A tryptophan sits on a helix of the target, a RING-type domain-containing protein from Agaricomycetes incertae sedis, with a methionine and two arginines nearby and loops bearing isoleucine and leucine alongside. This site is addressed by a helical minibinder of 64 residues. All structures and binding outcomes described here come from computational prediction, and none has been measured.

The target sequence, which may be one domain of the protein, is: MVQDILGPASPGAQGGAAPAGGADDEAATALQGRIEMQRRRVTKDGRVKLKLTLLGAVVDKCGICLSQFKDRDEAMLGPKCQHAYHDRCLRRWLAMNRTCPICREALSLGEE

The starting binder is: SRARARAFIDDLREGVDEILERRRRGEAEEDAREARRRFNNYKEIFDSPIVREGLDELIERLAQ

In the starting model, the binder's Phe8, Tyr42, Ile45 and Phe46 gather around target Trp93, while its Leu12 and Ile19 rest on the target loop running from Ile64 to Leu66. Acidic binder residues pair with the target's Lys61, Arg88 and Arg92. Each variant is built on the best design so far and compared with it.

The first variant changes leucine 12 to phenylalanine, and predicted affinity falls. Leu12, on the binder's first helix, packs against target Ile64 and Cys65, whereas the variant yields no reliable bound arrangement. Both side chains are hydrophobic, so the likely difficulty is fitting a larger, rigid ring into the leucine's space.

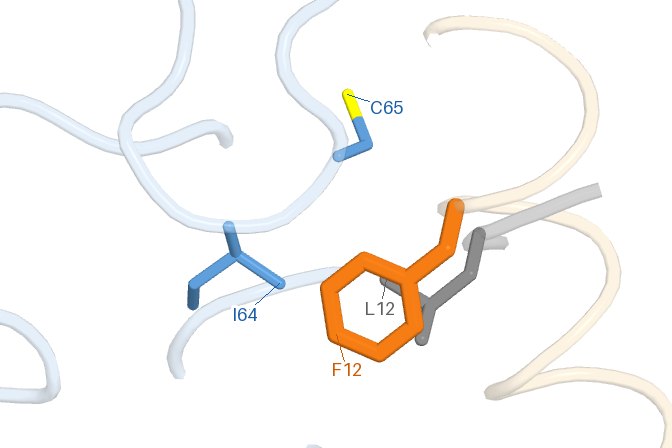
Leucine 12 to phenylalanine beside target Ile64 and Cys65, with the old side chain in gray, the new one in orange and target residues in blue. These views use one predicted model apiece and draw its polar contacts as dashes; the discussion ignores those that don't recur across predictions.

Mutating phenylalanine 46 to tyrosine gives a variant that scores below the starting design. Phe46 lies in the loop after the second helix and touches target Trp93 and Met96. With tyrosine, the binder cannot be placed confidently, perhaps because the added hydroxyl crowds this nonpolar patch or finds no hydrogen-bonding partner there.

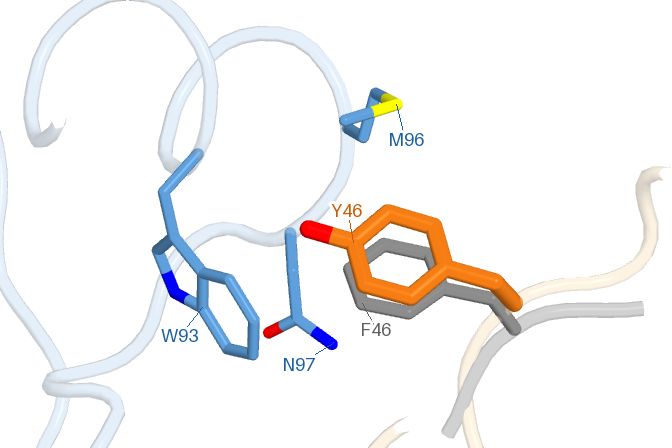
Phenylalanine 46 to tyrosine, with target Trp93, Met96 and Asn97.

The next variant combines arginine 22 to threonine, glutamate 34 to tyrosine and alanine 35 to tyrosine, and predicted affinity falls sharply. Originally, Arg22 lies against target Gln68, Glu34 forms a salt bridge with target Lys61, and Ala35 grazes target Leu66. No dependable pose remains. Lost charge pairing and added bulk on the second helix are both plausible causes, but they cannot be separated.

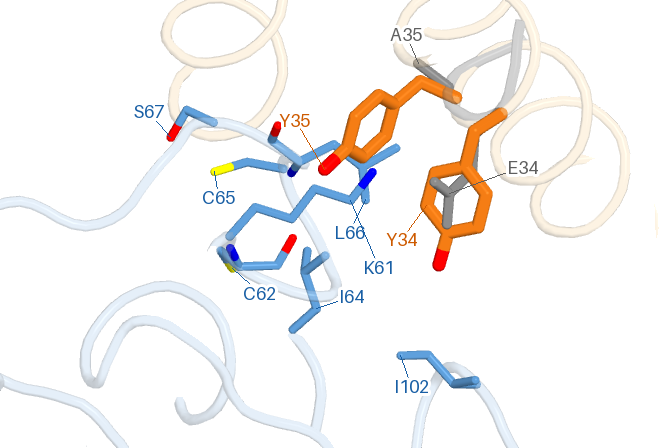
Glutamate 34 and alanine 35 to tyrosine, overlaid on the earlier pose near target Lys61, Ile64, Leu66 and Ile102.

Alanine 35 to isoleucine, made alone, scores below the starting design. The alanine's light touch on target Leu66 might suggest room for more hydrophobic packing, yet the variant's placement becomes uncertain. Together with the preceding tyrosine, this suggests that the position has little spare room.

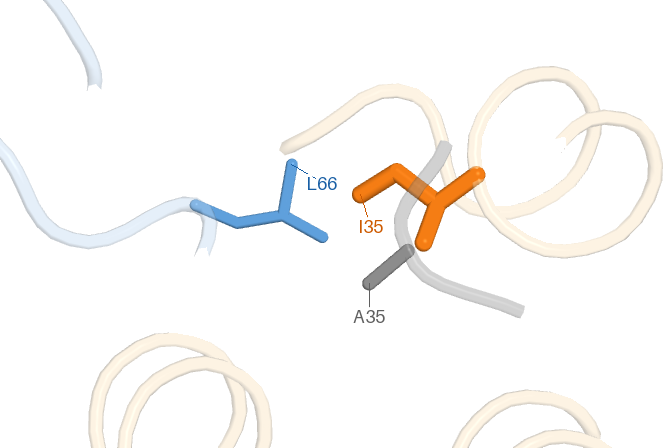
Alanine 35 to isoleucine next to target Leu66.

With arginine 4 to glutamate, glutamate 18 to aspartate and asparagine 41 to arginine, predicted affinity holds about level. Position 4 still brushes target Ala95 but leaves Met96, and the shorter Asp18 only skims target Ser67 and Gln68, where glutamate packed on Ser67. Arg41 loses the asparagine's faint contact with target Arg104. These peripheral contacts appear to matter little, and the mutations are not kept.

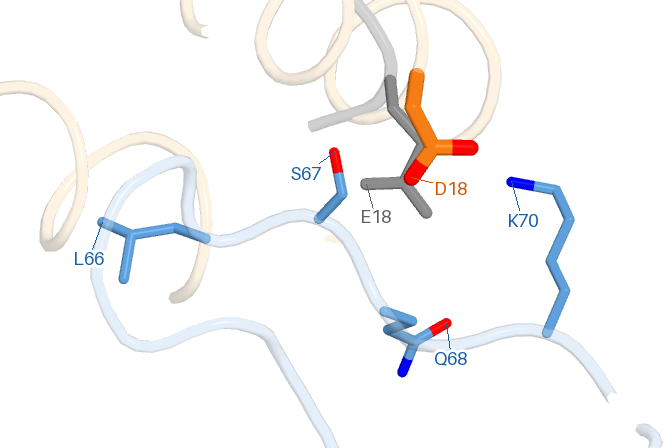
Glutamate 18 to aspartate, with target Leu66, Ser67, Gln68 and Lys70.

When aspartate 47 is mutated to proline, predicted affinity rises. Neither residue has a persistent contact with the target, so contacts do not explain the gain. Proline restricts the backbone and may steady the loop that presents the binder's Phe46 to target Trp93 and Met96. This variant becomes the best design so far.

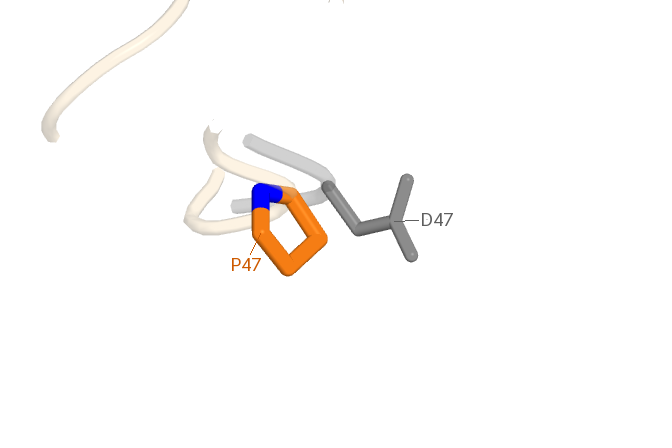
Aspartate 47 to proline, with no target residue close enough to be drawn.

A variant carrying arginine 4 to alanine, glutamate 21 to arginine and asparagine 41 to tyrosine scores below the Pro47 design. Ala4 gives up the arginine's packing on target Ala95, position 21 stays off the interface, and Tyr41 reaches target Arg104. The whole binder also shifts. Its Gly15 and Glu18 gain hydrogen bonds to target Ser67 and Gln68, and its Arg25 meets target Arg47, but its Ala7 leaves target Arg92 and its Phe8 leaves target Trp93. The new contacts seem a poor exchange for that packing, though no single mutation can be blamed.

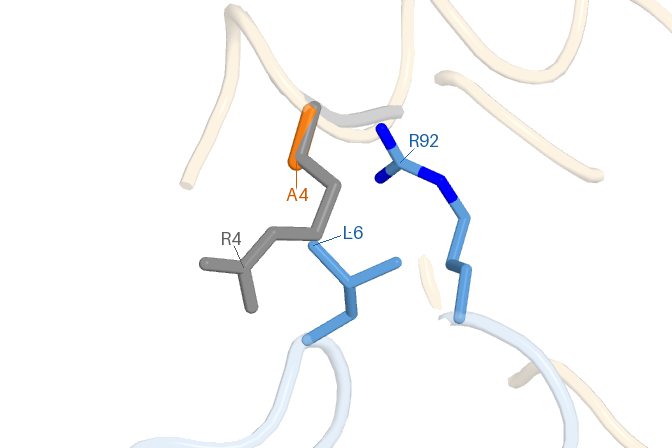
Arginine 4 to alanine near target Leu6 and Arg92, with the old binder overlaid on the new pose.

Valine 51 to isoleucine leaves predicted affinity essentially unchanged. The longer side chain, on the third helix, reaches target Met96, which valine does not steadily touch. Meanwhile, binder Ala7 loses its backbone hydrogen bond to target Arg92, and binder Ala35 loses its packing on target Leu66. Gain and loss may cancel, and valine stays.

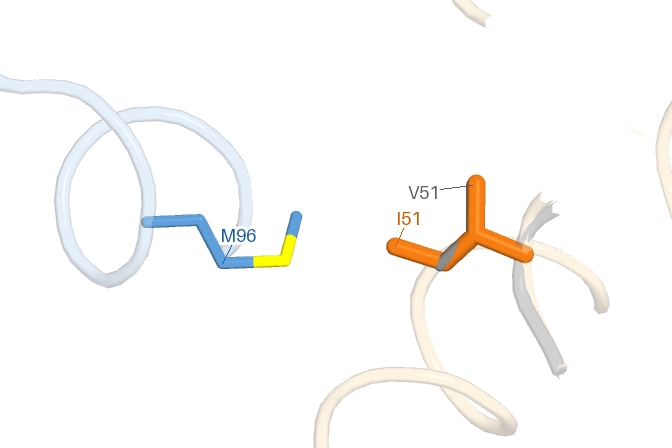
Valine 51 to isoleucine beside target Met96, with the old binder overlaid on the new pose.

Arginine 22 to histidine, glutamate 34 to lysine and isoleucine 45 to asparagine together score far below the best design so far. The original residues contact the target at Gln68, at Lys61 and Leu66, and at Trp93, respectively, while the variant has no trustworthy pose. Lys34 would face a like charge on target Lys61, and Asn45 would put a polar amide against the tryptophan. Either could be costly, as could losing Arg22.

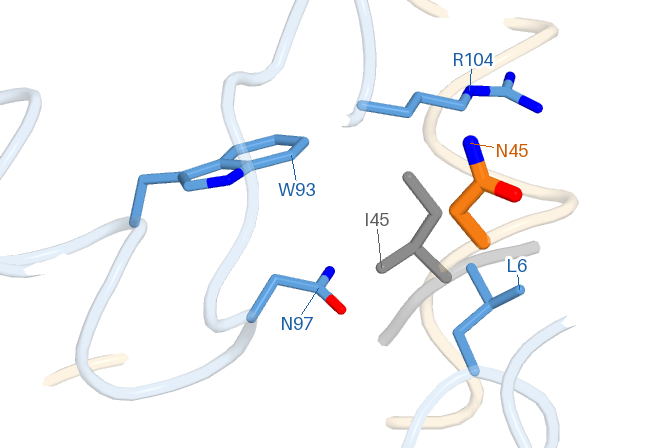
Isoleucine 45 to asparagine, with target Leu6, Trp93, Asn97 and Arg104.

The following variant brings together aspartate 11 to valine, valine 16 to alanine and asparagine 41 to tyrosine, and predicted affinity rises substantially. Val11 gives up the aspartate's salt bridges with target Arg88 and Arg92 but still packs on both and on Cys89. Position 16 remains away from the target, Tyr41 gains a hydrogen bond to target Arg104, and binder Ala7 loses its backbone bond to target Arg92.

Valine may suit the cysteine and the arginines' aliphatic stems while avoiding the cost of burying a charge, and alanine generally favors a helix. Credit cannot be divided, however, and Tyr41 also appeared in a variant that scored lower. All three mutations join Pro47 in the best design so far.

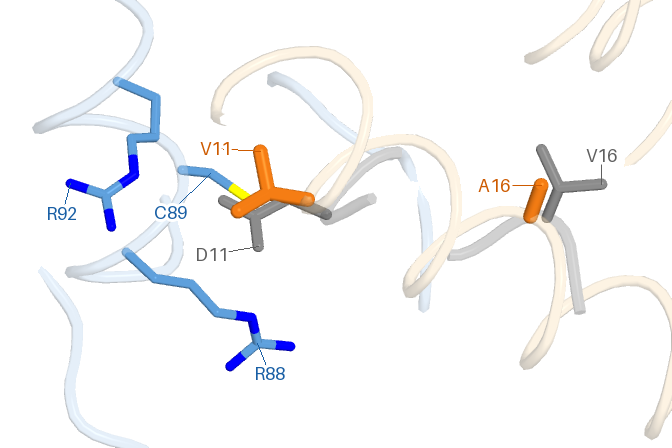
Aspartate 11 to valine and valine 16 to alanine, with target Arg88, Cys89 and Arg92.

After mutation of asparagine 40 to arginine, the design scores about the same. Although this second-helix position neighbors the binder's Tyr41, neither side chain engages the target consistently. The added charge apparently finds no partner, and it is not retained.

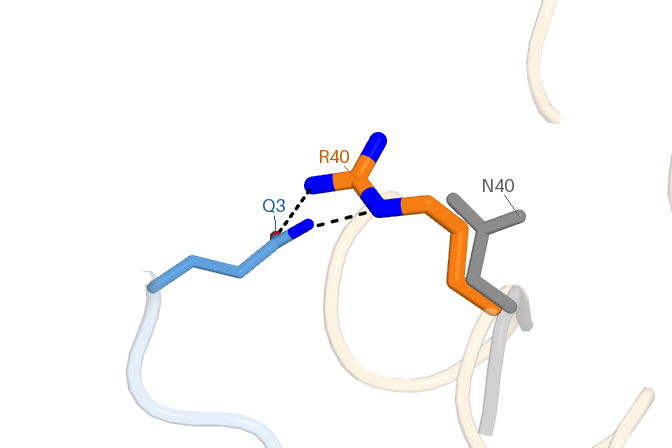
Asparagine 40 to arginine, with target Gln3.

Arginine 23 to leucine makes no appreciable difference to predicted affinity. This first-helix position has no lasting target contact before or after, which probably explains its tolerance of both charged and hydrophobic residues. Arginine remains.

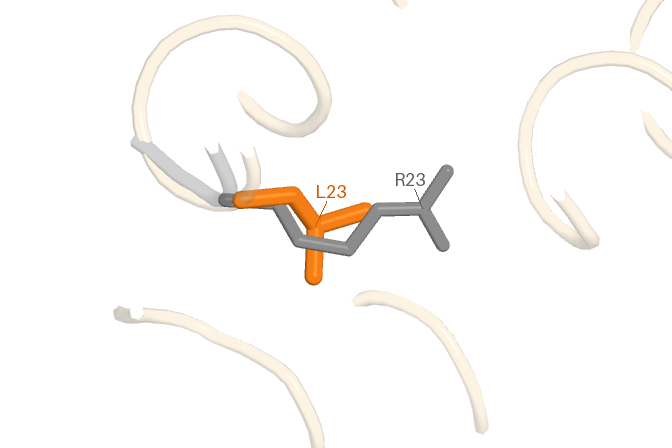
Arginine 23 to leucine, with the old binder overlaid on the new pose and no target residue near enough to show.

Valine 51 to isoleucine, now made in the design containing Val11, scores on a par with it. Isoleucine again reaches target Met96, this time without losses elsewhere. The extra contact therefore seems worth little in itself, and the mutation is set aside.

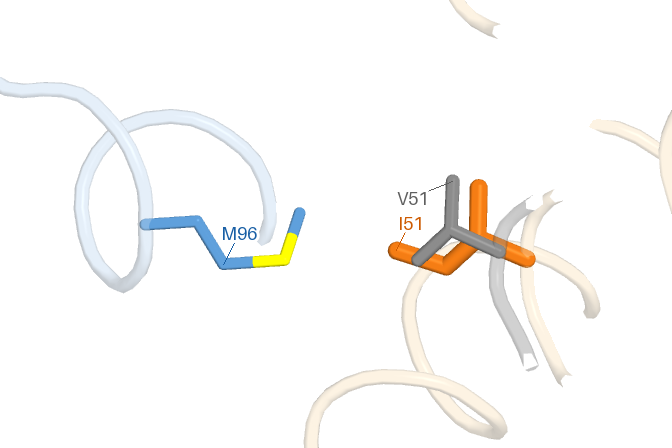
Valine 51 to isoleucine, with target Met96.

Combining leucine 12 to phenylalanine, glutamate 18 to aspartate and glutamate 34 to tyrosine produces a steep fall in predicted affinity. Phe12 only grazes target Ile64 and Trp93, replacing leucine's packing on Ile64 and Cys65. Asp18 still meets target Ser67, and Tyr34 keeps target Leu66 but loses the salt bridge to Lys61. Binder Ala7 regains its bond to target Arg92 and Val11 picks up target Cys65, but Val11 leaves target Arg88, and Ile19 and Ala35 both leave target Leu66. Phe12 is a likely contributor, since it lowered the prediction alone, and the lost salt bridge may add to the cost.

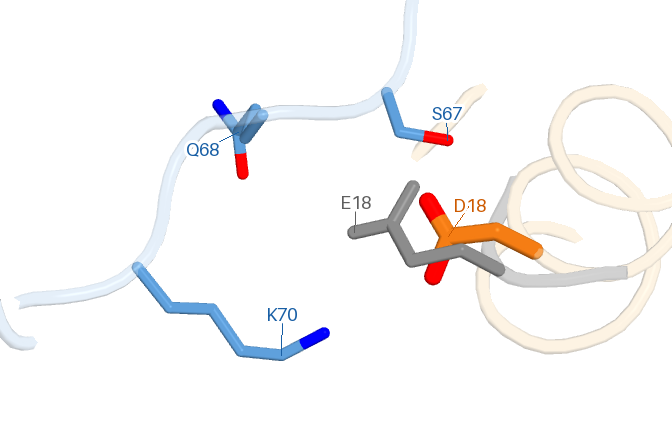
Glutamate 18 to aspartate, with target Ser67, Gln68 and Lys70.

Predicted affinity stays much the same with glutamate 14 to tryptophan. On the first helix, a salt bridge to target Arg88 gives way to packing against the same residue, while binder Ala7 slips off target Arg92. An aromatic ring can lie favorably along an arginine, which may offset the lost charge pair. Glutamate is kept.

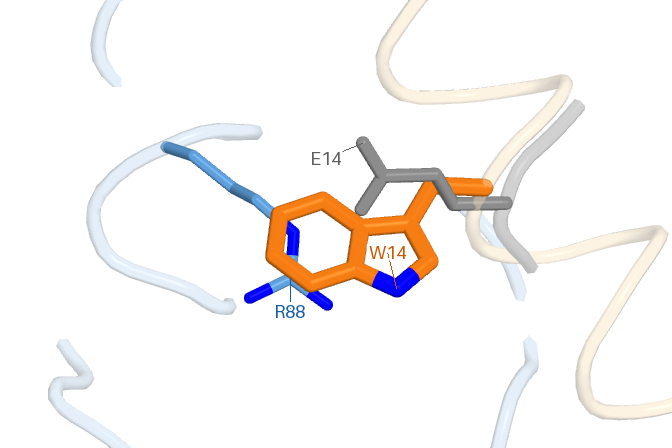
Glutamate 14 to tryptophan beside target Arg88.

A variant with leucine 12 to glutamine, glutamate 18 to glutamine and phenylalanine 39 to leucine scores far below the best design so far. Beforehand, Leu12 packs on target Ile64 and Cys65, Phe39 lightly touches the same pair, and Glu18 rests on target Ser67. Afterward, no binding arrangement is predicted with confidence. A polar residue at 12 and a smaller one at 39 could undermine the same hydrophobic patch, although neither is tested alone.

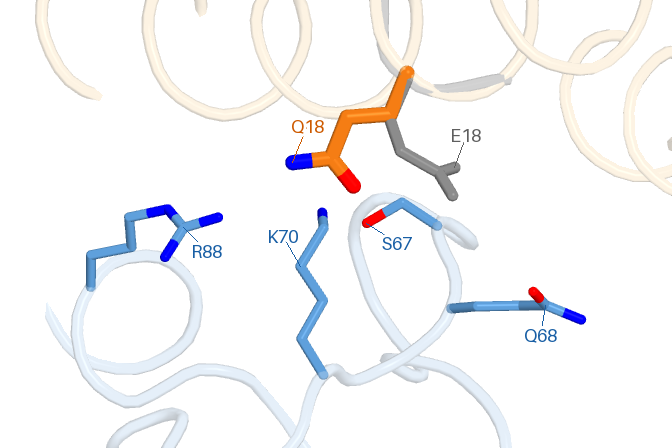
Glutamate 18 to glutamine, overlaid on the earlier pose with target Ser67, Gln68, Lys70 and Arg88.

On mutating isoleucine 19 to tyrosine, predicted affinity falls. Isoleucine packs on target Leu66, but tyrosine finds no stable contact. Binder Glu18 trades target Ser67 for a salt bridge with Lys70, and binder Ala7 recovers its bond to target Arg92. However, the binder's Arg22 and Asp31 lose target Gln68 and Lys61, respectively. The larger ring seems to disturb how this end of the binder sits on the loop.

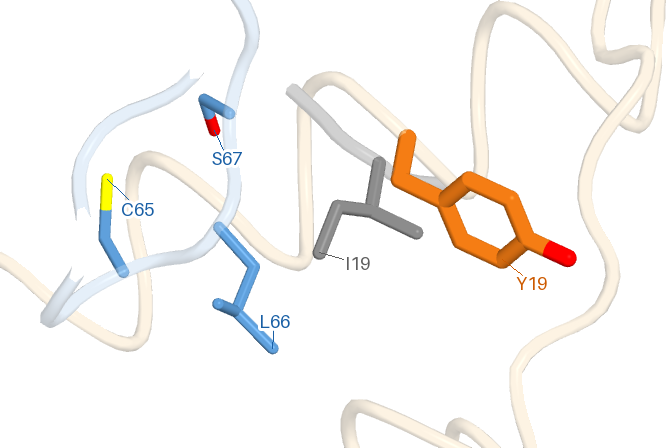
Isoleucine 19 to tyrosine, with target Cys65, Leu66 and Ser67.

The best design overall carries Val11, Ala16, Tyr41 and Pro47. It scores far above the starting design and has a confidently predicted interface.

Its sequence is: SRARARAFIDVLREGADEILERRRRGEAEEDAREARRRFNYYKEIFPSPIVREGLDELIERLAQ

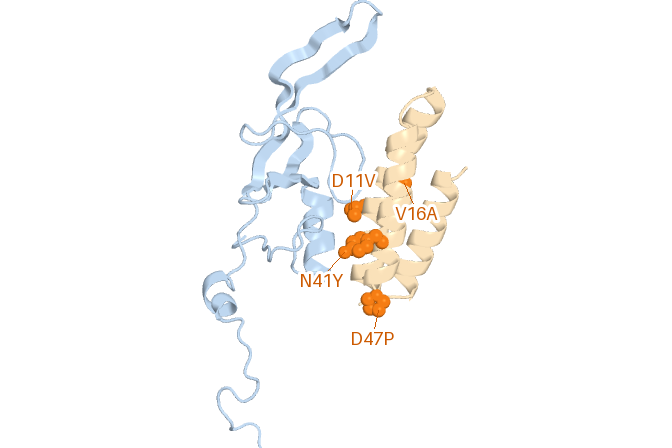
The final complex, with the target in pale blue, the binder in pale orange and the side chains that differ from the start as orange spheres.

Against this target, the predictions favor closely fitted hydrophobic contacts. The binder's Phe8, Tyr42, Ile45 and Phe46 surround target Trp93, with phenylalanine preferred to tyrosine at 46. The target loop from Ile64 to Leu66 is best met by aliphatic residues at binder positions 12 and 19 and a small one at 35, while binder Arg38 and Tyr42 hydrogen bond to the backbone of target Gly63 and Ile64. Acidic residues at 31 and 34 complement target Lys61, although Glu34 is only ever replaced alongside other mutations.

The predictions also favor proline at binder position 47 and, as a set, Val11 against target Arg88, Cys89 and Arg92, Ala16, and Tyr41 toward target Arg104. Binder positions 14, 23, 40 and 51 tolerate the alternatives tried without benefit. The changes to avoid are added bulk at 12, 19, 35 and 46 and, less certainly, polar residues at 12 or 45 and loss of the negative charge at 34.